# Antibody Fv design against an EAL domain-containing protein

Target, an *Escherichia coli* EAL domain-containing protein: MKHEFISTDRLSLALSNGEFEPYIQPIVSASDLRLLGVELLVRWHIPTGEIIPPAYFINHADSAGLLSPLTVKILNRTVDRLSEIKAMLPCDFRMAVNVTP

Starting Fv (H: heavy, L: light, each numbered sequentially; target residues have no prefix): VH: QVQLQQSGPEDVKPGASVKISCKASGYSITSRDTGWNWVKQSPGKGLEWLAHINSRGNTGYNPSLKSRATLTVDKSSSTVYLELRSLTSEDSSVYYCARTERYDGSNPLAYWGQGTTVTVSS VL: DIVMTQTPSSLPVSLGDQASISCRSSQSLQNTYLRNMLEWYLQKPGQSPKLLIYKISNRASGVPDRFSGSGSGTDFTLKISRVEAEDLGIYYCFQRDFYTATFGAGTKLELK

Modelled complex:
Amino acid sequence: MKHEFISTDRLSLALSNGEFEPYIQPIVSASDLRLLGVELLVRWHIPTGEIIPPAYFINHADSAGLLSPLTVKILNRTVDRLSEIKAMLPCDFRMAVNVTP
Amino acid sequence: QVQLQQSGPEDVKPGASVKISCKASGYSITSRDTGWNWVKQSPGKGLEWLAHINSRGNTGYNPSLKSRATLTVDKSSSTVYLELRSLTSEDSSVYYCARTERYDGSNPLAYWGQGTTVTVSS
Amino acid sequence: DIVMTQTPSSLPVSLGDQASISCRSSQSLQNTYLRNMLEWYLQKPGQSPKLLIYKISNRASGVPDRFSGSGSGTDFTLKISRVEAEDLGIYYCFQRDFYTATFGAGTKLELK
Repeated sequence: MKHEFISTDRLSLALSNGEFEPYIQPIVSASDLRLLGVELLVRWHIPTGEIIPPAYFINHADSAGLLSPLTVKILNRTVDRLSEIKAMLPCDFRMAVNVTP
Repeated sequence: QVQLQQSGPEDVKPGASVKISCKASGYSITSRDTGWNWVKQSPGKGLEWLAHINSRGNTGYNPSLKSRATLTVDKSSSTVYLELRSLTSEDSSVYYCARTERYDGSNPLAYWGQGTTVTVSS
Repeated sequence: DIVMTQTPSSLPVSLGDQASISCRSSQSLQNTYLRNMLEWYLQKPGQSPKLLIYKISNRASGVPDRFSGSGSGTDFTLKISRVEAEDLGIYYCFQRDFYTATFGAGTKLELK
């Protein structure tokens, strides 16, 4: 396997520059399609405009000790966004965080 | 379908600054997965990628700009701006904006503006 | 920085000919993170560039099937099976890296 020009310093810079973006997928009931919650995912938006899914960088971020600060940052941004639509959320609403491989 | 409309031509003197705009309209509204690019074309020459900005303001610049450029985005008007400072005659070119569209794991330059001619003359 | 070298710089054709345009990168474009980020654009006379091909071989919406892209590593090719008058113009290959993105110098497809 080959992943050769992404350094730990580049990942750390990406984190401080806000290049990792939270993505939300709805979780719905199979029986009535009612919104049950969301799954929180992360994607990496690089400066030339491409988007890197977590499968390509999460293991490296974990081994570099950056997974916890990454998770905190995307959680905080997601909570801020959900508060804008709080009245529309069901009272049994759940959020699942998926930042592991 | 997204359409991009750029600001009109600019005639400026060496050392001046210019700020050109690119406004998007149409179905494809600003999203997290799209971004805005500027591309330079000197007279009779090829294309040169200059810079990218996303809707959150994250930027990437071609080093050839030597920190003379600033991209900004106004989400409320779906407009991106390119400011070029300390202009020289080598900056005389057509400047295109291009907006990405998400295509099966990539973000190619799917939409292009009509170009803005910048002329730097003493 | 990655340099993109296009050949030929000019390609004279007759309508109905097959045309082939080469693009070579100074470094392999196959890596785990940015696999196959190679695109082709056409700029017709007096017009803005338009997207033809993304990810080496995928045609953009509305692009005729006479256009095909192929290649891997450092060597990429755009083929036009039967050139039509609307295909004339300058073709550019384009790659994106983490920090910079690079166009080839262009190939002018023109009538003999």

Every interface here is a computer model, and every binding effect is predicted from those models rather than measured.

## The P47–T48 loop and its flanks

The H:N37L/L:D97L variant's predicted affinity falls far below that of the starting design, which remains the incumbent. Originally H:N37 in CDR-H1 only grazes T48, while the backbone of L:D97 in CDR-L3 hydrogen-bonds to it. The mutant cannot be placed reliably on the target, so the effect of each leucine is unknown.

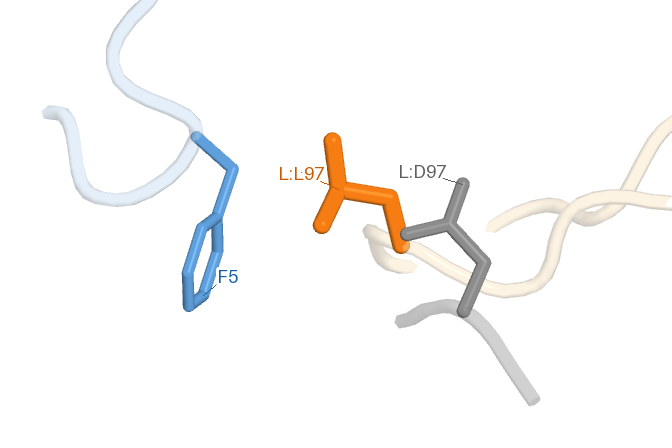
L:D97L near F5, with the old side chain in gray, the new one in orange and the target in blue. Each close-up shows one of several predicted models, with close polar atoms joined by dashes; the description keeps to bonds found in a majority of the models.

The predicted affinity conferred by H:G60R/L:L34M trails the incumbent's by a wide margin. H:G60 in CDR-H2 lies at the edge of P47, and L:L34 in CDR-L1 rests against I46 and E50. No dependable pose emerges. Arginine may crowd the glycine's site, or flexible methionine may fit less well than branched leucine.

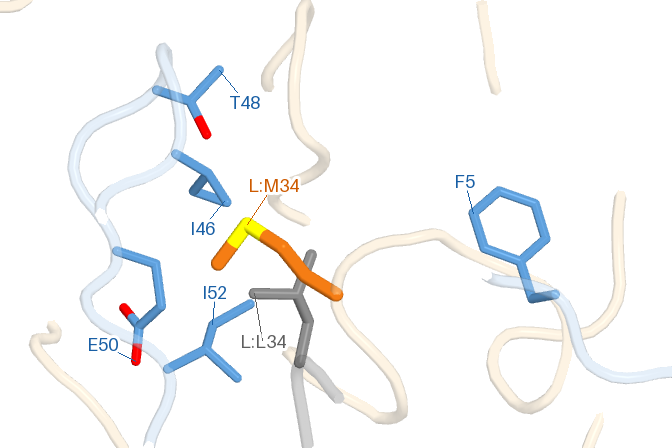
L:L34M with target I46, E50 and I52.

## Y56 and the hydrophobic patch around I52

Mutant H:T59W/L:T32E leaves predicted binding about the same and is not kept. Tryptophan in CDR-H2 merely brushes P47, as threonine does. In CDR-L1, glutamate gives up most of threonine's packing against Y56. New contacts may compensate: L:R35 packs against Y56 and hydrogen-bonds to it, and H:G60 forms a backbone hydrogen bond with P47.

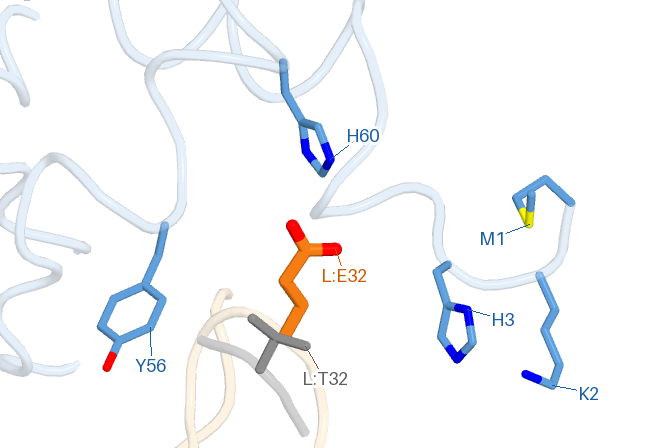
L:T32E with target H3, Y56 and H60.

I'd call H:R32I/H:N58R/L:F98L neutral for predicted binding, so the incumbent stays. H:I32 in CDR-H1 still touches Y23 but cannot make arginine's salt bridge to E21. H:R58 in CDR-H2 hydrogen-bonds to the backbone of N17 as well as G18, though it brings positive charge near R77. In CDR-L3, leucine keeps W44 and I46, loses I6 and I52, and gains packing and a backbone hydrogen bond with R10. Gains and losses plausibly cancel.

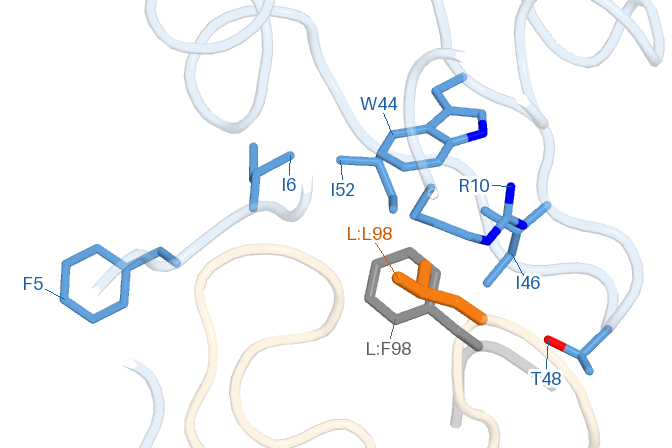
L:F98L with target I6, R10, W44, I46 and I52.

The L:Y33R/L:Y99H variant's modelled affinity decreases. L:Y33 in CDR-L1 covers I6, I52, Y56 and F57, whereas arginine reaches only H3 and I6. Histidine in CDR-L3 keeps tyrosine's contact with R10. Putting a charge in place of a ring on a hydrophobic patch seems the likelier cost, although the H:R102 salt bridge to E50 also disappears.

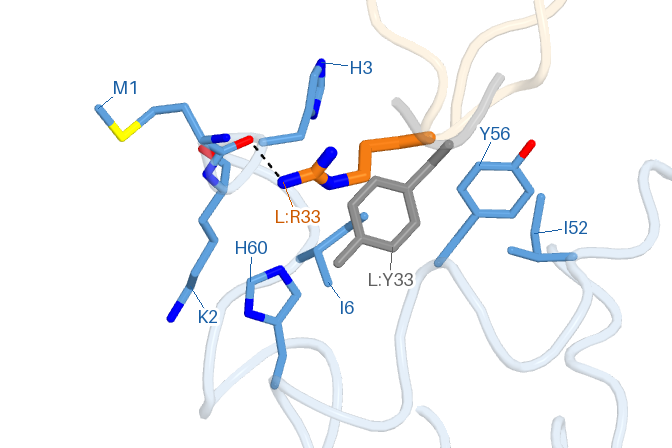
L:Y33R with target H3, I6, I52 and Y56.

The computed affinity conferred by H:G60M/L:Y33S/L:F98Y lags far behind the incumbent's. There is no trustworthy pose to inspect, but each change is suspect. Methionine adds bulk beside P47, serine removes the ring covering I52 and Y56, and tyrosine adds a hydroxyl where phenylalanine meets the nonpolar I6, W44, I46 and I52.

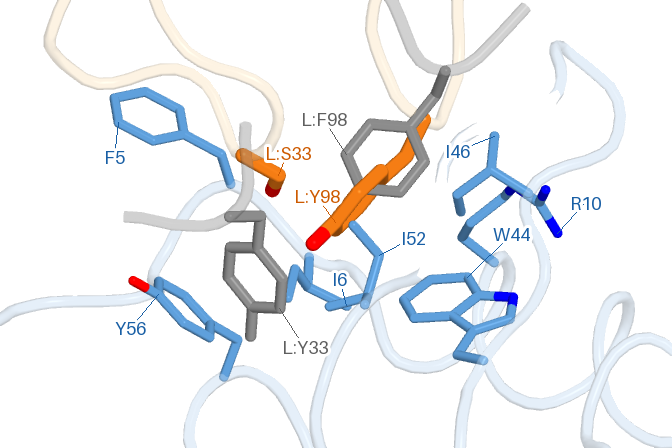
L:F98Y and L:Y33S with target I6, W44, I52 and Y56.

## The stretch from I46 to I51

Mutant H:D33S/L:D97N/L:Y99F roughly preserves predicted binding and is not carried forward. Serine in CDR-H1 loses aspartate's hydrogen bond to Y23 and its packing against I51, and L:N97 lets go of T48. The pose shifts, with L:F99 now reaching F5, W44 and I46 in addition to R10. That broader hydrophobic contact may offset the lost hydrogen bonds.

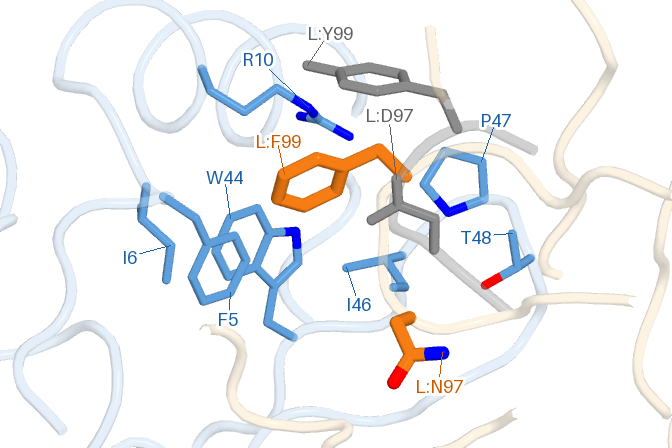
L:Y99F and L:D97N with target F5, R10, W44, I46 and T48.

I'd call H:G105T/H:S106N/L:D97L a predicted loser for binding. Both CDR-H3 positions only skim E50, before and after. L:L97 trades the backbone hydrogen bond to T48 for a glancing contact with I46, while H:H52 loses its bond to P47 and H:R102 its bridge to E50. The previous mutant absorbs similar losses, so these alone do not explain the decline.

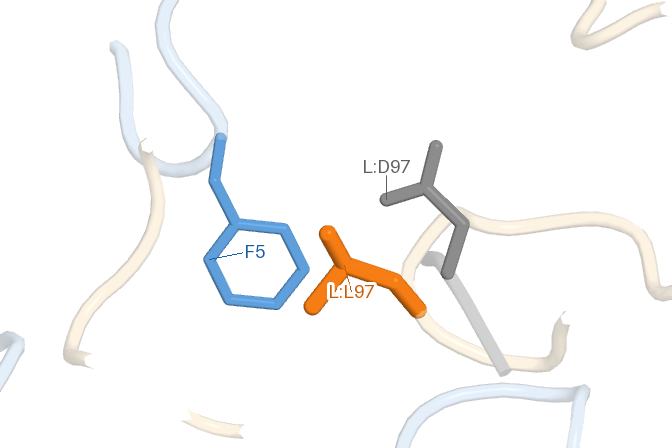
L:D97L with target F5.

The H:S106G/L:L34N variant's expected affinity drops. Neither new residue holds a stable target contact. H:S106 has little to lose, but L:L34 gives up its packing against I46 and E50. E50 also loses bonds to H:R102 and H:N107 and pairs with L:R35 instead. Polar asparagine is probably a poor substitute for leucine beside I46.

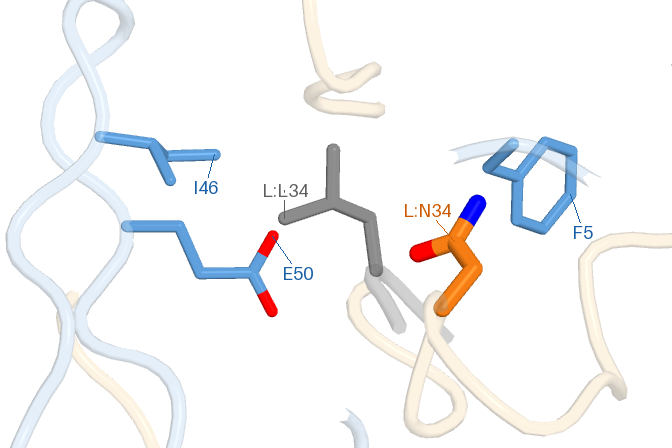
L:L34N with target F5, I46 and E50.

The predicted affinity conferred by H:N58D/L:Y33F/L:L34F falls far short of the incumbent's. Without a credible pose, the reasons are conjecture. Aspartate lacks the amide that could donate a hydrogen bond to the G18 backbone, L:F33 lacks tyrosine's hydroxyl, and L:F34 may be too bulky against I46 and E50.

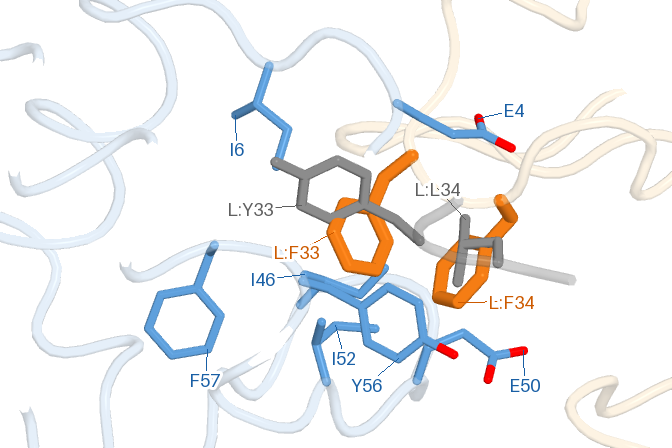
L:Y33F and L:L34F with target I46, E50, I52 and Y56.

## The target's N-terminal segment and the W44–I46 surface

Mutant L:T32V/L:Y99S enhances predicted binding and becomes the incumbent. Valine packs against H3 and F5, where threonine contacts Y56. Serine gives up tyrosine's contact with R10 and only grazes T48. Elsewhere, H:N54 gains a hydrogen bond to H45, and H:R56 bonds to the P22 backbone and packs against Y23. Valine's nonpolar contact may help, but the two mutations cannot be credited separately.

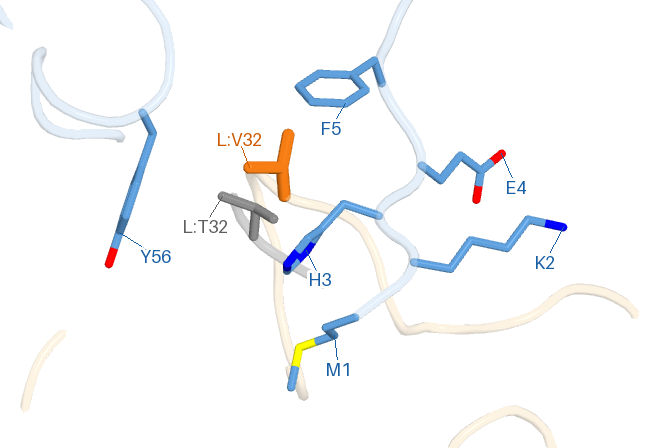
L:T32V with target H3, F5 and Y56.

I'd call H:N58R/L:V32S/L:F98L neutral for modelled binding against this new incumbent, which stays. H:R58 exchanges asparagine's hydrogen bonds to E21 and H45 for an E21 salt bridge and bonds to the N17 and G18 backbones. Serine loses valine's packing against H3 and F5. Leucine again keeps W44 and I46 while swapping I6 and I52 for R10. The exchanges appear to balance.

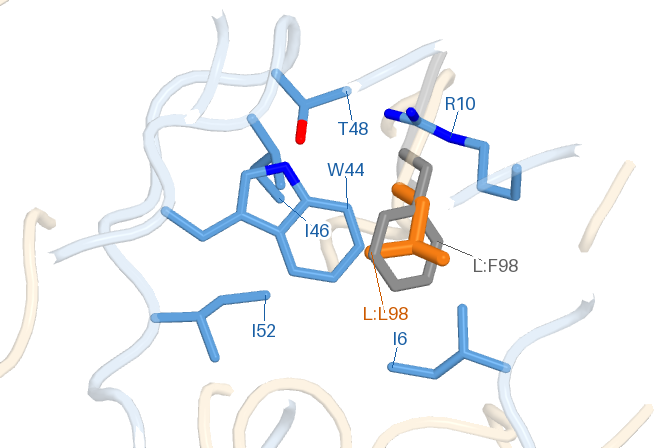
L:F98L with target R10, W44 and I46.

The H:R102G/H:S106L/L:L34A variant's predicted affinity decreases. In this incumbent the two CDR-H3 residues only brush I51 and E50, respectively, and their replacements make no lasting contact. Alanine loses leucine's packing against I46 and E50 and just reaches F5. That lost packing is a plausible cause, though glycine could also loosen CDR-H3.

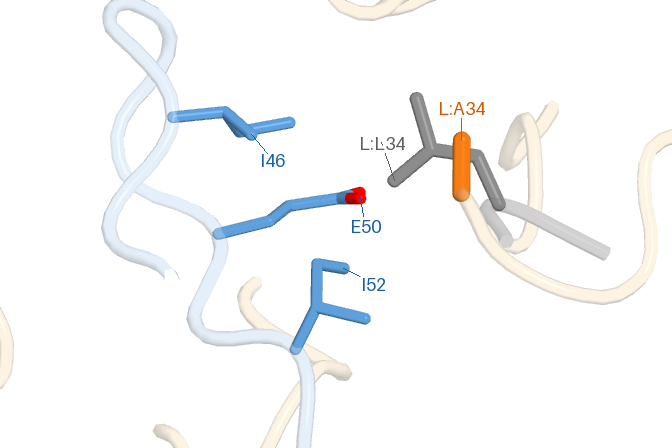
L:L34A with target I46, E50 and I52.

The modelled affinity conferred by H:H52V/L:F98K/L:T100V is far below the incumbent's. No reliable pose is found. H:H52 in CDR-H2 hydrogen-bonds to the P47 backbone and lies against T48 and G49, and a valine side chain cannot make that bond. Lysine would put a charge on the hydrophobic surface around W44 and I46. L:T100 in CDR-L3 has only a marginal T48 contact to lose.

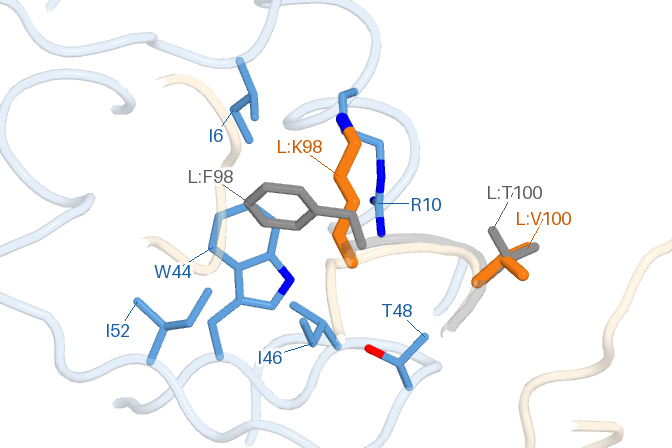
L:F98K and L:T100V, laid onto the earlier design's pose, with target W44, I46 and T48.

Mutant L:V32S/L:F98L/L:S99D improves predicted binding and takes over as incumbent. Serine leaves H3 and F5 for a light touch on Y56, leucine retains W44 and I46, and L:N31 gains packing against I52. Whereas L:S99 scarcely reaches T48, aspartate packs against R10 and forms a salt bridge with it. The first two mutations are neutral when combined with H:N58R, which points to this charge pair as the gain without isolating it.

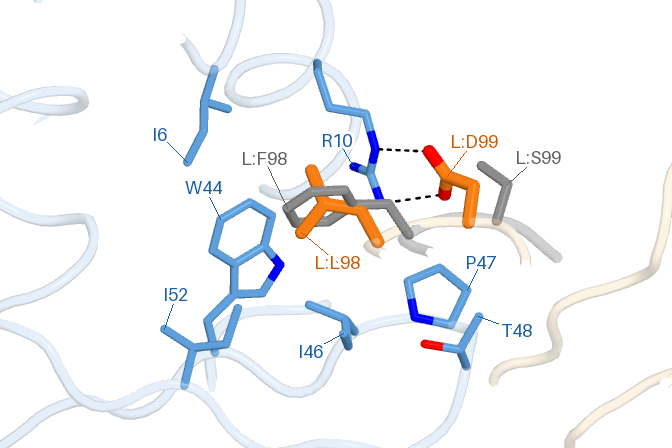
L:F98L and L:S99D with target R10, W44 and I46.

## CDR-L1 against I52, P53 and Y56

I'd call L:Q27W/L:Y33V/L:A101N a loser for predicted binding, by a large margin. Tryptophan, at a previously noncontacting CDR-L1 position, only grazes E4. Valine keeps I52 and picks up I6 but loses P53 and Y56. Asparagine in CDR-L3 loses alanine's packing against T48. The pose shifts, and heavy-chain packing against T48, G49 and I51 is lost, apparently outweighing new contacts with P47.

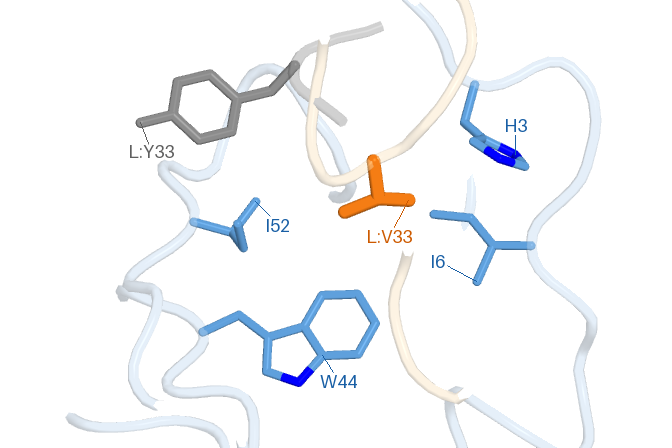
L:Y33V with target I6, W44 and I52, the old binder laid onto the new pose.

The H:D33G/L:Y33F variant's computed affinity declines. Glycine loses the hydrogen bond to Y23 and the packing against I51. Phenylalanine keeps I52 but contacts I6, W44 and I46 instead of P53 and Y56, and L:N31 loses its hold on I52 and Y56. Tyrosine may help position CDR-L1, though the heavy-chain mutation could share the blame.

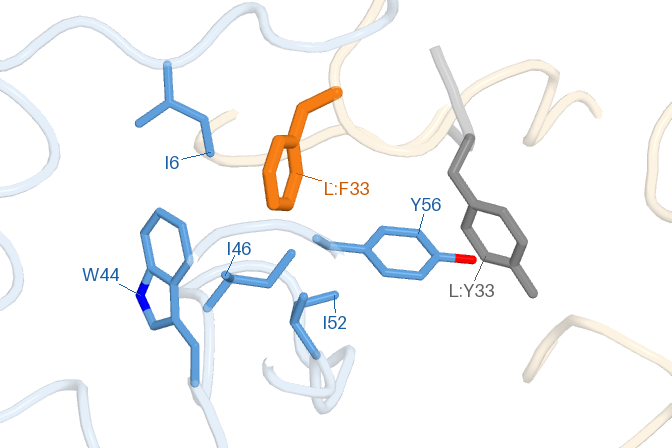
L:Y33F with target I6, W44, I52 and Y56, the old binder laid onto the new pose.

## The whole interface

The best design carries L:T32S, L:F98L and L:Y99D relative to the start. It is predicted to bind far better than the starting Fv, with moderate confidence in the modelled interface.

Its sequence: VH: QVQLQQSGPEDVKPGASVKISCKASGYSITSRDTGWNWVKQSPGKGLEWLAHINSRGNTGYNPSLKSRATLTVDKSSSTVYLELRSLTSEDSSVYYCARTERYDGSNPLAYWGQGTTVTVSS VL: DIVMTQTPSSLPVSLGDQASISCRSSQSLQNSYLRNMLEWYLQKPGQSPKLLIYKISNRASGVPDRFSGSGSGTDFTLKISRVEAEDLGIYYCFQRDLDTATFGAGTKLELK

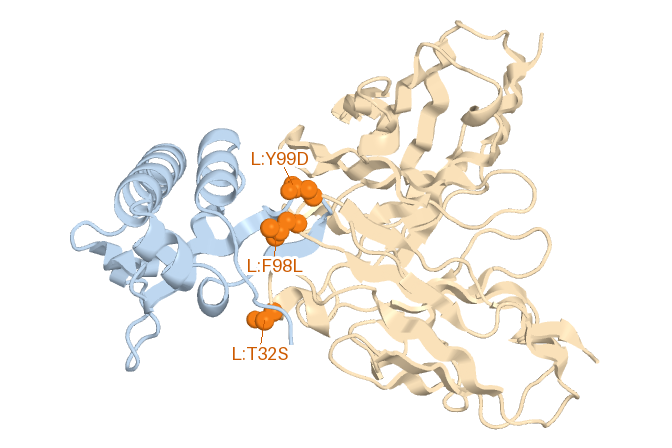
The final complex, with the target in pale blue, the binder in pale orange and side chains that differ from the start as orange spheres.

The predictions favor a binder that holds the target's P47–E50 stretch with both chains. H:H52 and H:N107 hydrogen-bond to the P47 and G49 backbones, framework H:W49 and small L:A101 pack against T48, and the L:D97 backbone bonds to T48. Complementary charges complete the site: L:R96 and H:R102 at E50, H:R56 at E21, and L:D99 at R10. H:D33 contacts Y23 and I51, although one mutant does about as well without it.

On the hydrophobic surface, the predictions favor keeping the tyrosine ring of L:Y33 over I52, P53 and Y56, and the branched aliphatic L:L34 against I46, E50 and I52. Every mutant that changes either does worse, though always alongside other mutations. Position L:98 suits leucine or phenylalanine against W44 and I46, while L:32 accepts varied side chains.

With the same caution about combined mutations, the predictions argue against long side chains at H:60, leucine at L:97, lysine or tyrosine at L:98, and valine in place of H:H52.